# Nanobody substitutions against a small hydrophilic protein

The target is a small hydrophilic protein from bacteria.

Target sequence: MSGYSKEKADKLIAQHEANAAKIQQEADDLNTSGGTHPGKNAEVAELERDAQRARDKAAAVKELKKHHGD

Starting nanobody, numbered sequentially along the chain: QVQLVESGGGLVQAGGSLRLSCAVSGRMFSRLSLGWFRQAPGKEREFVAGINRARDTTYVADSAKGRFTISRDNAKNSVYLQMDSLKPEDTALYYCAADRYVFLDLDQFRSNFNYWGQGTQVTVSS

In silico complex, binder last:
């Protein structure tokens, strides 16, 4: 019990999803910015990976909620 | 690519001070959360201090409170660790870390950094 609560899990999910959206927006903004410069595609790819990592963290907490019956 | 290079380590007498610097590459430095960690021989790496990208909130580990201060300079793409009142127990390899995450609390700072430097050695003699 000491590590899990539904309220804590819900807060974590919301926080991970907010981070994913923020980082995804940064990737989208860079991808649609004017010009083509060396490394732009690599920078966008790095942002996309970080956004996906945040989405994966949200999914992991959602699985924890299911495990606890919530 | 986010890349980090630490500098400023060295040998210092107990009670002395040292300032570590970390240069961070990439065009989005101001949108990074930053941290300092350390690892002494035979021990696990531990959190020392961090600064959240949102509102620049800072966190300092209990072992360093009152002695170490983290700060950042966006114009120089750099993060600093000012270390005062150094003790032999502070001897370690100090790492700079970064992530694009806005962290909720200290527990997230301890375990959620994705980008790391190679470290700079701090040795405190008694």
């Amino acid at each position: 019990m000491s590590g899990y609560s539904k309220e804590k899990a819900d807060k974590l999910i919301a926080q991970h999803e907010a981070n994913a959206a923020k980082i995804q927006q940064e990737a989208d903004d860079l991808n649609t910015s004017g010009g083509t410069h060396p490394g732009k595609n690599a920078e966008v790819a790095e942002l996309e990976r970080d956004a996906q990592r945040a989405r994966d963290k949200a999914a992991a907490v959602k699985e924890l909620k299911k495990h606890h019956g919530d | 690519q986010v890349q980090l290079v630490e500098s400023g380590g060295g040998l210092v007498q107990a009670g002395g001070s040292l300032r570590l610097s970390c240069a961070v590459s990439g065009r989005m430095f101001s949108r990074l959360s930053l941290g300092w960690f350390r690892q002494a021989p035979g021990k696990e790496r531990e959190f020392v201090a961090g600064i959240n990208r949102a509102r620049d909130t800072t966190y300092v580990a209990d072992s360093a409170k009152g002695r170490f201060t983290i700060s950042r300079d966006n114009a120089k793409n750099s993060v600093y660790l000012q270390m005062d009142s150094l003790k032999p127990e502070d001897t370690a390899l100090y790492y700079c870390a970064a992530d694009r995450y806005v962290f909720l609390d200290l527990d997230q700072f301890r375990s959620n950094f994705n980008y790391w430097g190679q470290g700079t050695q701090v040795t405190v003699s008694s």

All structures and outcomes here come from computational prediction, with nothing measured in the lab.

## CDR3 and CDR1 around the target's E46 to K57 helix

Trial 1 makes two CDR3 substitutions, F103L and N114L, and is predicted to bind far worse than the starting design, which remains the baseline. Originally, F103 grazes target Q15 and N114 rests against target R53. The variant cannot be placed reliably on the target, and this trial cannot separate the two effects.

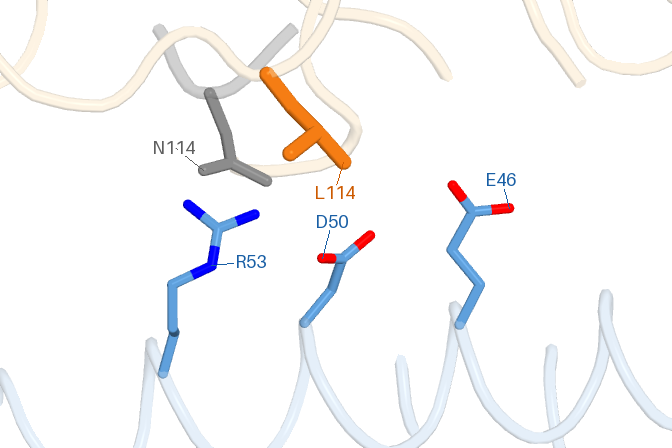
N114L is shown near target E46, D50 and R53, with the old side chain gray, the new one orange and target residues blue. In every panel, a dashed line is a polar contact in that particular model; the discussion ignores those that don't recur across predictions.

In trial 2, R100W in CDR3 is expected to hurt badly. The arginine forms salt bridges with target E46 and D50 while lying against I23 and L47. Tryptophan leaves no dependable binding model, probably because a bulky, neutral ring cannot pair with those acids.

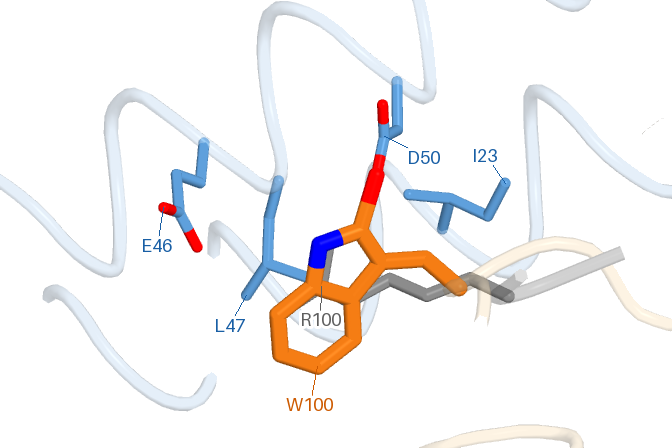
R100W is shown with target I23, E46, L47 and D50.

Trial 3, M28H in CDR1, is predicted to be harmless but no gain, so it is not kept. Methionine touches target E26 and L47, whereas histidine finds no lasting partner. Those contacts appear dispensable.

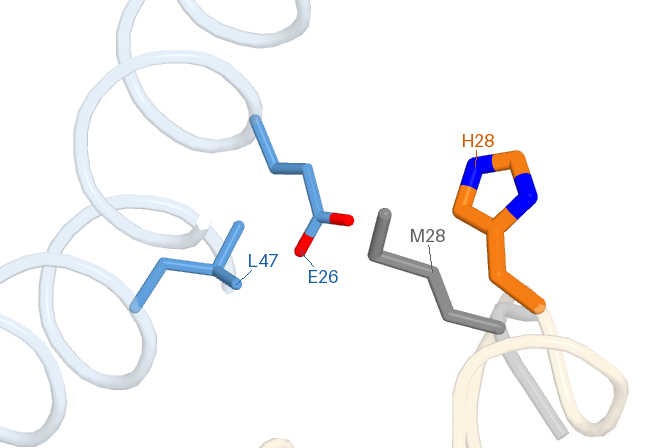
M28H is shown with target E26 and L47.

With S111T and N112S in CDR3, trial 4, the modelled interface improves, and the pair enters the baseline. Binder position 111 has no stable target contact before or after, and S112 gives up the asparagine's hydrogen bond to target K57. The contacts do not explain the gain, and neither substitution can be credited alone.

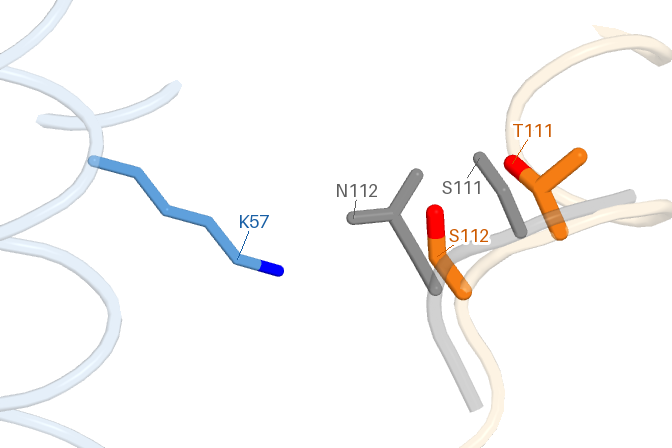
S111T and N112S are shown with target K57.

## CDR3 across the target's Q15 to K22 stretch and neighbouring helix

Trial 5 combines Y101W and V102D and is predicted to be very harmful. In the baseline, Y101 hydrogen-bonds to target H16 and sits against H16, N19 and A54. Binder V102 leans on target K22, and its backbone hydrogen-bonds to Q15 and N19. The variant yields no trustworthy complex to show which contacts fail, and it is dropped.

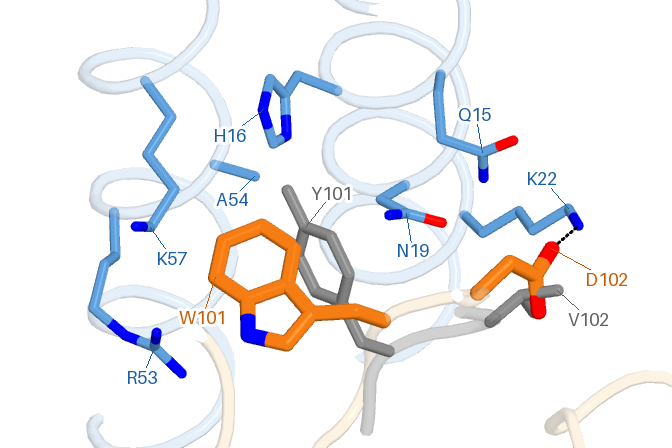
Y101W and V102D are shown with target residues including H16, N19, K22 and A54.

Trial 6 makes V102D alone, which is predicted to bind worse and is not kept. Aspartate gains a salt bridge with target K22 and retains the backbone bond to N19, but the bond to Q15 disappears, as does binder Q1's contact with target E46. The new charge pair apparently does not repay these losses.

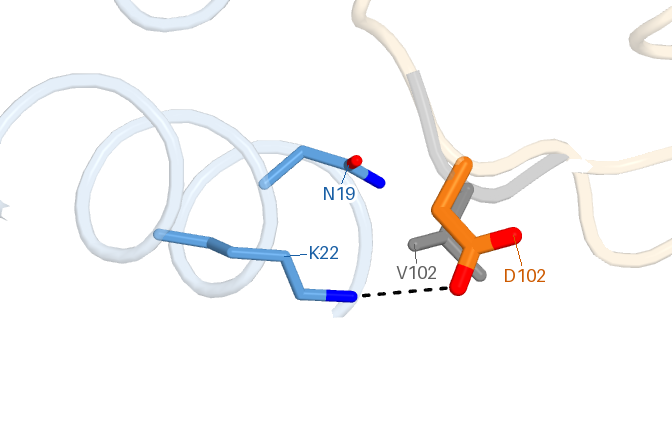
V102D is shown with target N19 and K22.

Pairing Y101W with S112D in trial 7 leaves predicted binding about the same, and the baseline stands. Tryptophan trades the hydrogen bond to target H16 for one to the D50 backbone and extends to R53 and K57, both of which binder D112 only brushes. Binder D99 gains a salt bridge with target R53, and L104 and Q108 reach target L12, while V102 leaves target K22. More contacts bring no net benefit here.

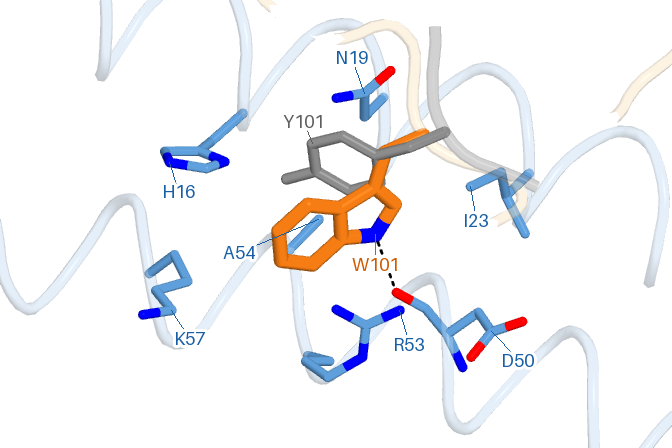
Y101W is shown with target residues including H16, D50, R53 and K57.

In trial 8, with V102E and Y115I, the modelled interface deteriorates sharply, and both are discarded. Glutamate puts a long, charged chain where valine meets target K22. Isoleucine removes a ring that lies against target E46 and D50, along with its hydrogen bond to D50. No reliable complex emerges, and either change could be responsible.

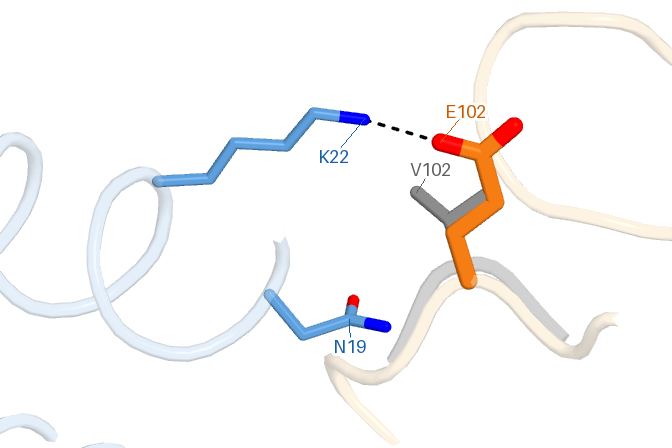
V102E is shown with target N19 and K22.

Trial 9, Q108D, is expected neither to help nor to hurt and is not adopted. Glutamine's hydrogen bond to target Q15 gives way to an aspartate contact with L12. Binder Y101 moves from target H16 toward I23, R53 and the D50 backbone, while R100 loses its close fit against target D50. These gains and losses seem to cancel.

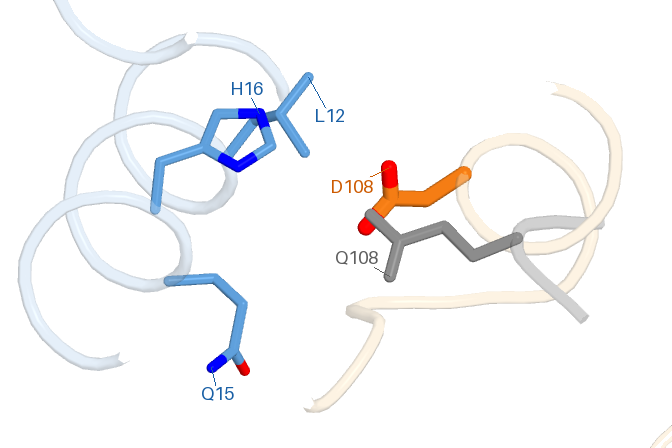
Q108D is shown with target L12, Q15 and H16.

Trial 10 joins V102L to N114L and is predicted to bind far more weakly, leaving the baseline unchanged. Leucine adds bulk beside target K22 and replaces a polar amide beside target R53. Crowding and lost polarity are both plausible causes, but there is no credible bound structure to check.

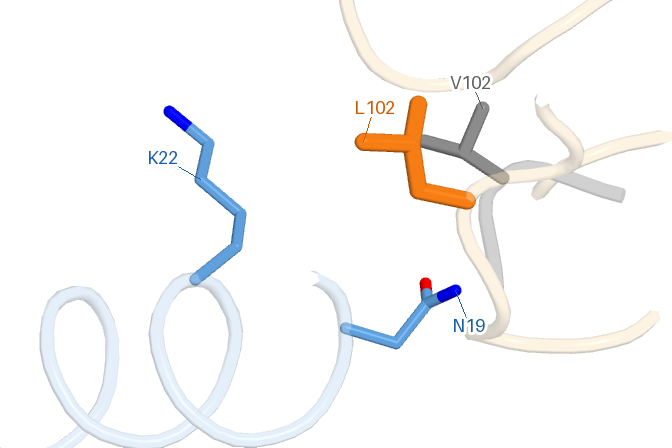
V102L is shown with target N19 and K22.

V102S and N114D, in trial 11, are predicted to be strongly harmful and are set aside. Serine offers target K22 less nonpolar surface than valine does, while aspartate could in principle pair with target R53. The binder again has no well-defined placement, so the role of each substitution stays unresolved.

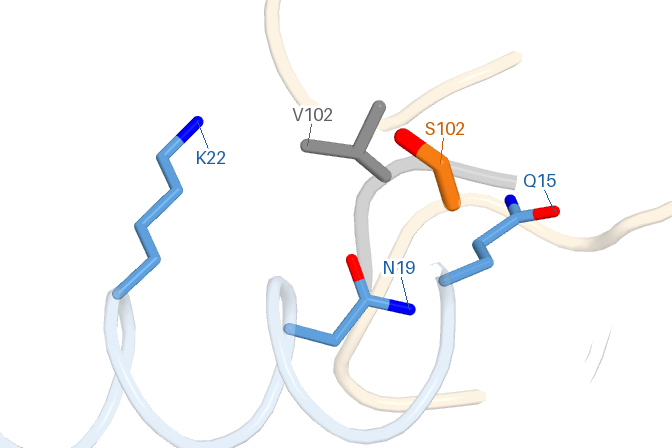
V102S is shown with target Q15, N19 and K22.

Trial 12, Y101S, is expected to hurt and is not retained. Serine still touches target N19 but loses the tyrosine's contacts with H16 and A54, and binder V102 comes away from target K22. A small side chain probably cannot span the two helices.

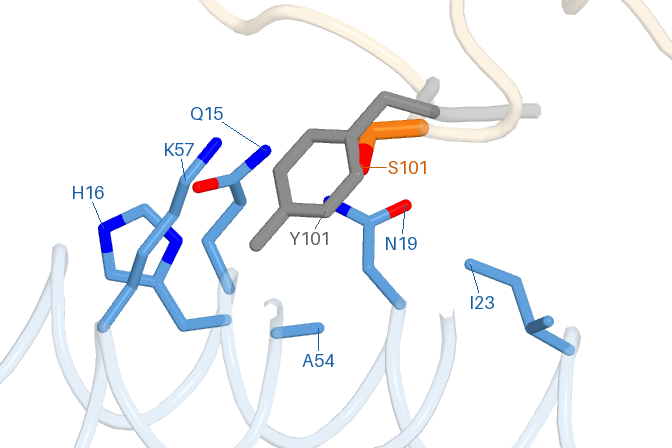
Y101S is shown with target residues including H16, N19 and A54.

With Y101R in trial 13, the design is predicted to bind much worse, so tyrosine stays. No convincing complex shows what replaces the ring's contacts with target H16, N19 and A54. Length alone seems insufficient: arginine lacks an aromatic ring and would bring positive charge near target R53 and K57.

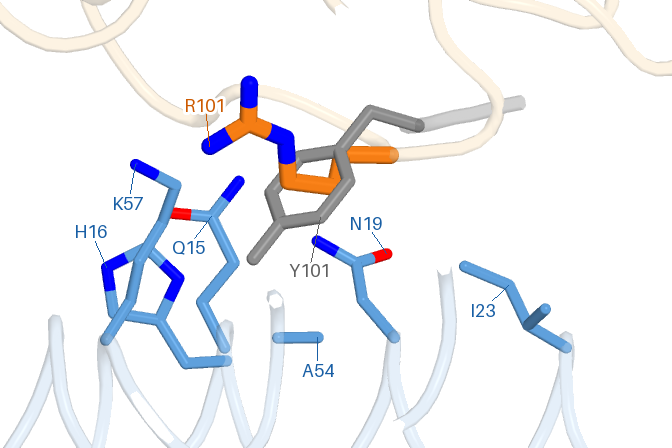
Y101R is shown with target residues including H16, N19, A54 and K57.

## CDR3 around the target's K8 to N19 stretch

Trial 14, L104V, is predicted to be harmful and is left out. Leucine reaches both K11 and Q15 on the target, whereas valine reaches only Q15. The longer side chain likely helps by covering the nonpolar stem of K11.

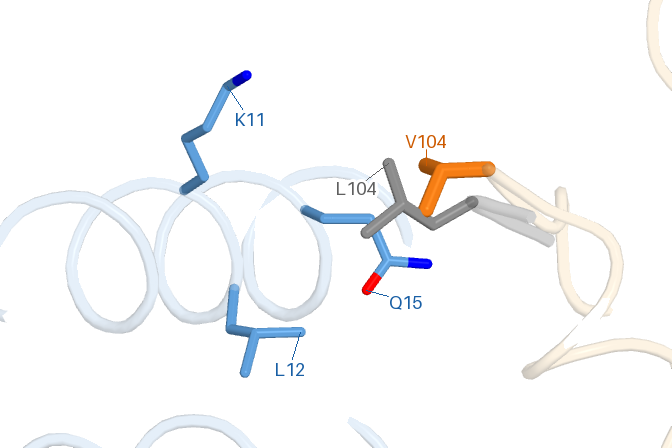
L104V is shown with target K11, L12 and Q15.

When trial 15 makes F103L alone, the modelled interface deteriorates greatly, and phenylalanine stays. The ring only skims target Q15, and leucine makes no persistent contact. However, binder V102 loses its backbone bond to target Q15 and binder Q1 leaves target E46, despite new contacts from Y101 to target I23 and Q108 to target Q15. F103 may support the loop's shape, and its loss could suffice to explain trial 1.

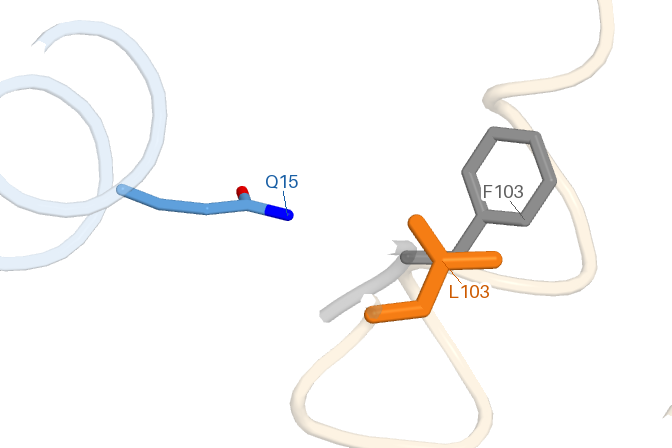
F103L is shown with target Q15.

Trial 16 makes Y101W alone, which is predicted to bind more tightly and joins the baseline. The larger ring keeps contact with target H16, N19 and A54, adds R53 and K57, and hydrogen-bonds to the D50 backbone instead of H16. Binder D99 pairs with target R53 and binder R31 meets target E26, although V102 leaves target K22. Broader coverage of both helices probably drives the gain. By comparison, S112D appears to cancel that gain in trial 7, and tryptophan seems to combine poorly with V102D in trial 5.

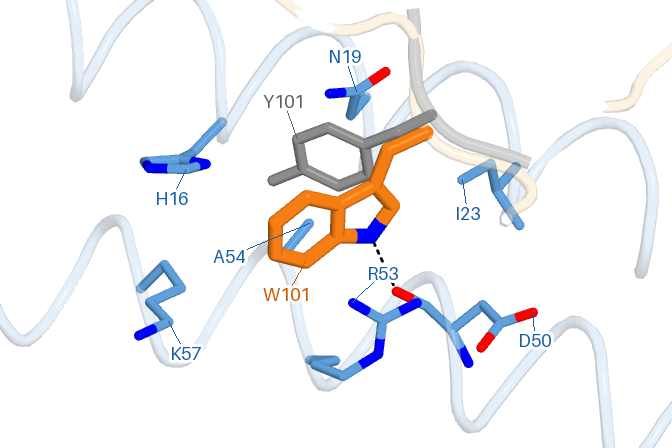
Y101W is shown with target residues including H16, N19, D50, R53, A54 and K57.

In trial 17, Q108E is expected to help and is carried forward. Glutamate exchanges the hydrogen bond to target Q15 for one to H16 and settles against L12 and H16. Nearby, binder D105 gains a salt bridge with target K8, and L104 shifts from target Q15 to L12. Binder V102 now touches target Q15 without the backbone bond, and R31 loses its snug contact with target E26. Glutamate's extra length may let it reach H16 where aspartate does not, though trial 9 also differs in having tyrosine at position 101.

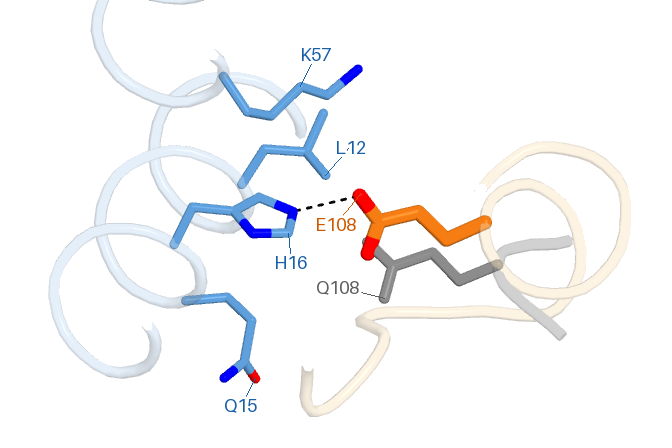
Q108E is shown with target L12, Q15, H16 and K57.

## The whole interface

The best design overall comes from trial 17 and carries Y101W, Q108E, S111T and N112S. It is predicted to bind far better than the start, with a confidently modelled interface.

Final sequence: QVQLVESGGGLVQAGGSLRLSCAVSGRMFSRLSLGWFRQAPGKEREFVAGINRARDTTYVADSAKGRFTISRDNAKNSVYLQMDSLKPEDTALYYCAADRWVFLDLDEFRTSFNYWGQGTQVTVSS

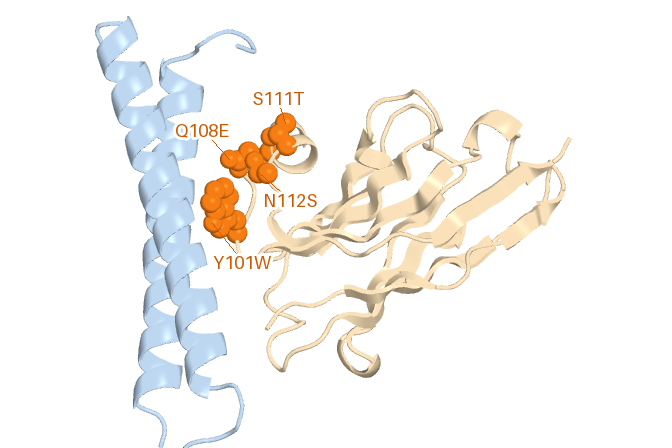
The final complex is shown with the target pale blue, the binder pale orange and the side chains that differ from the start as orange spheres.

The predictions favor a CDR3 that bridges the target's helices and matches their charges. At its centre, binder R100 supplies a positive charge for target E46 and D50, with Y115 alongside. Position 101 needs a large aromatic ring, with tryptophan preferred to tyrosine. Toward target K11, L12 and H16, the models prefer leucine at binder position 104 and glutamate at 108. They also favor F103 and the T111/S112 pair, despite little direct contact.

Modelled salt bridges surround this centre, though no trial substitutes the residues involved. Binder D105 and D107 pair with target K8, and binder D99 with target R53. Binder R27 pairs with target E43, while R31 and the binder's own R53 pair with target E26.

The predictions argue against tryptophan at binder position 100, serine or arginine at 101, aspartate at 102, and smaller side chains at 103 or 104. Other changes at 102, and those at 114 and 115, fare badly but appear only in pairs, so keeping V102, N114 and Y115 is the cautious choice.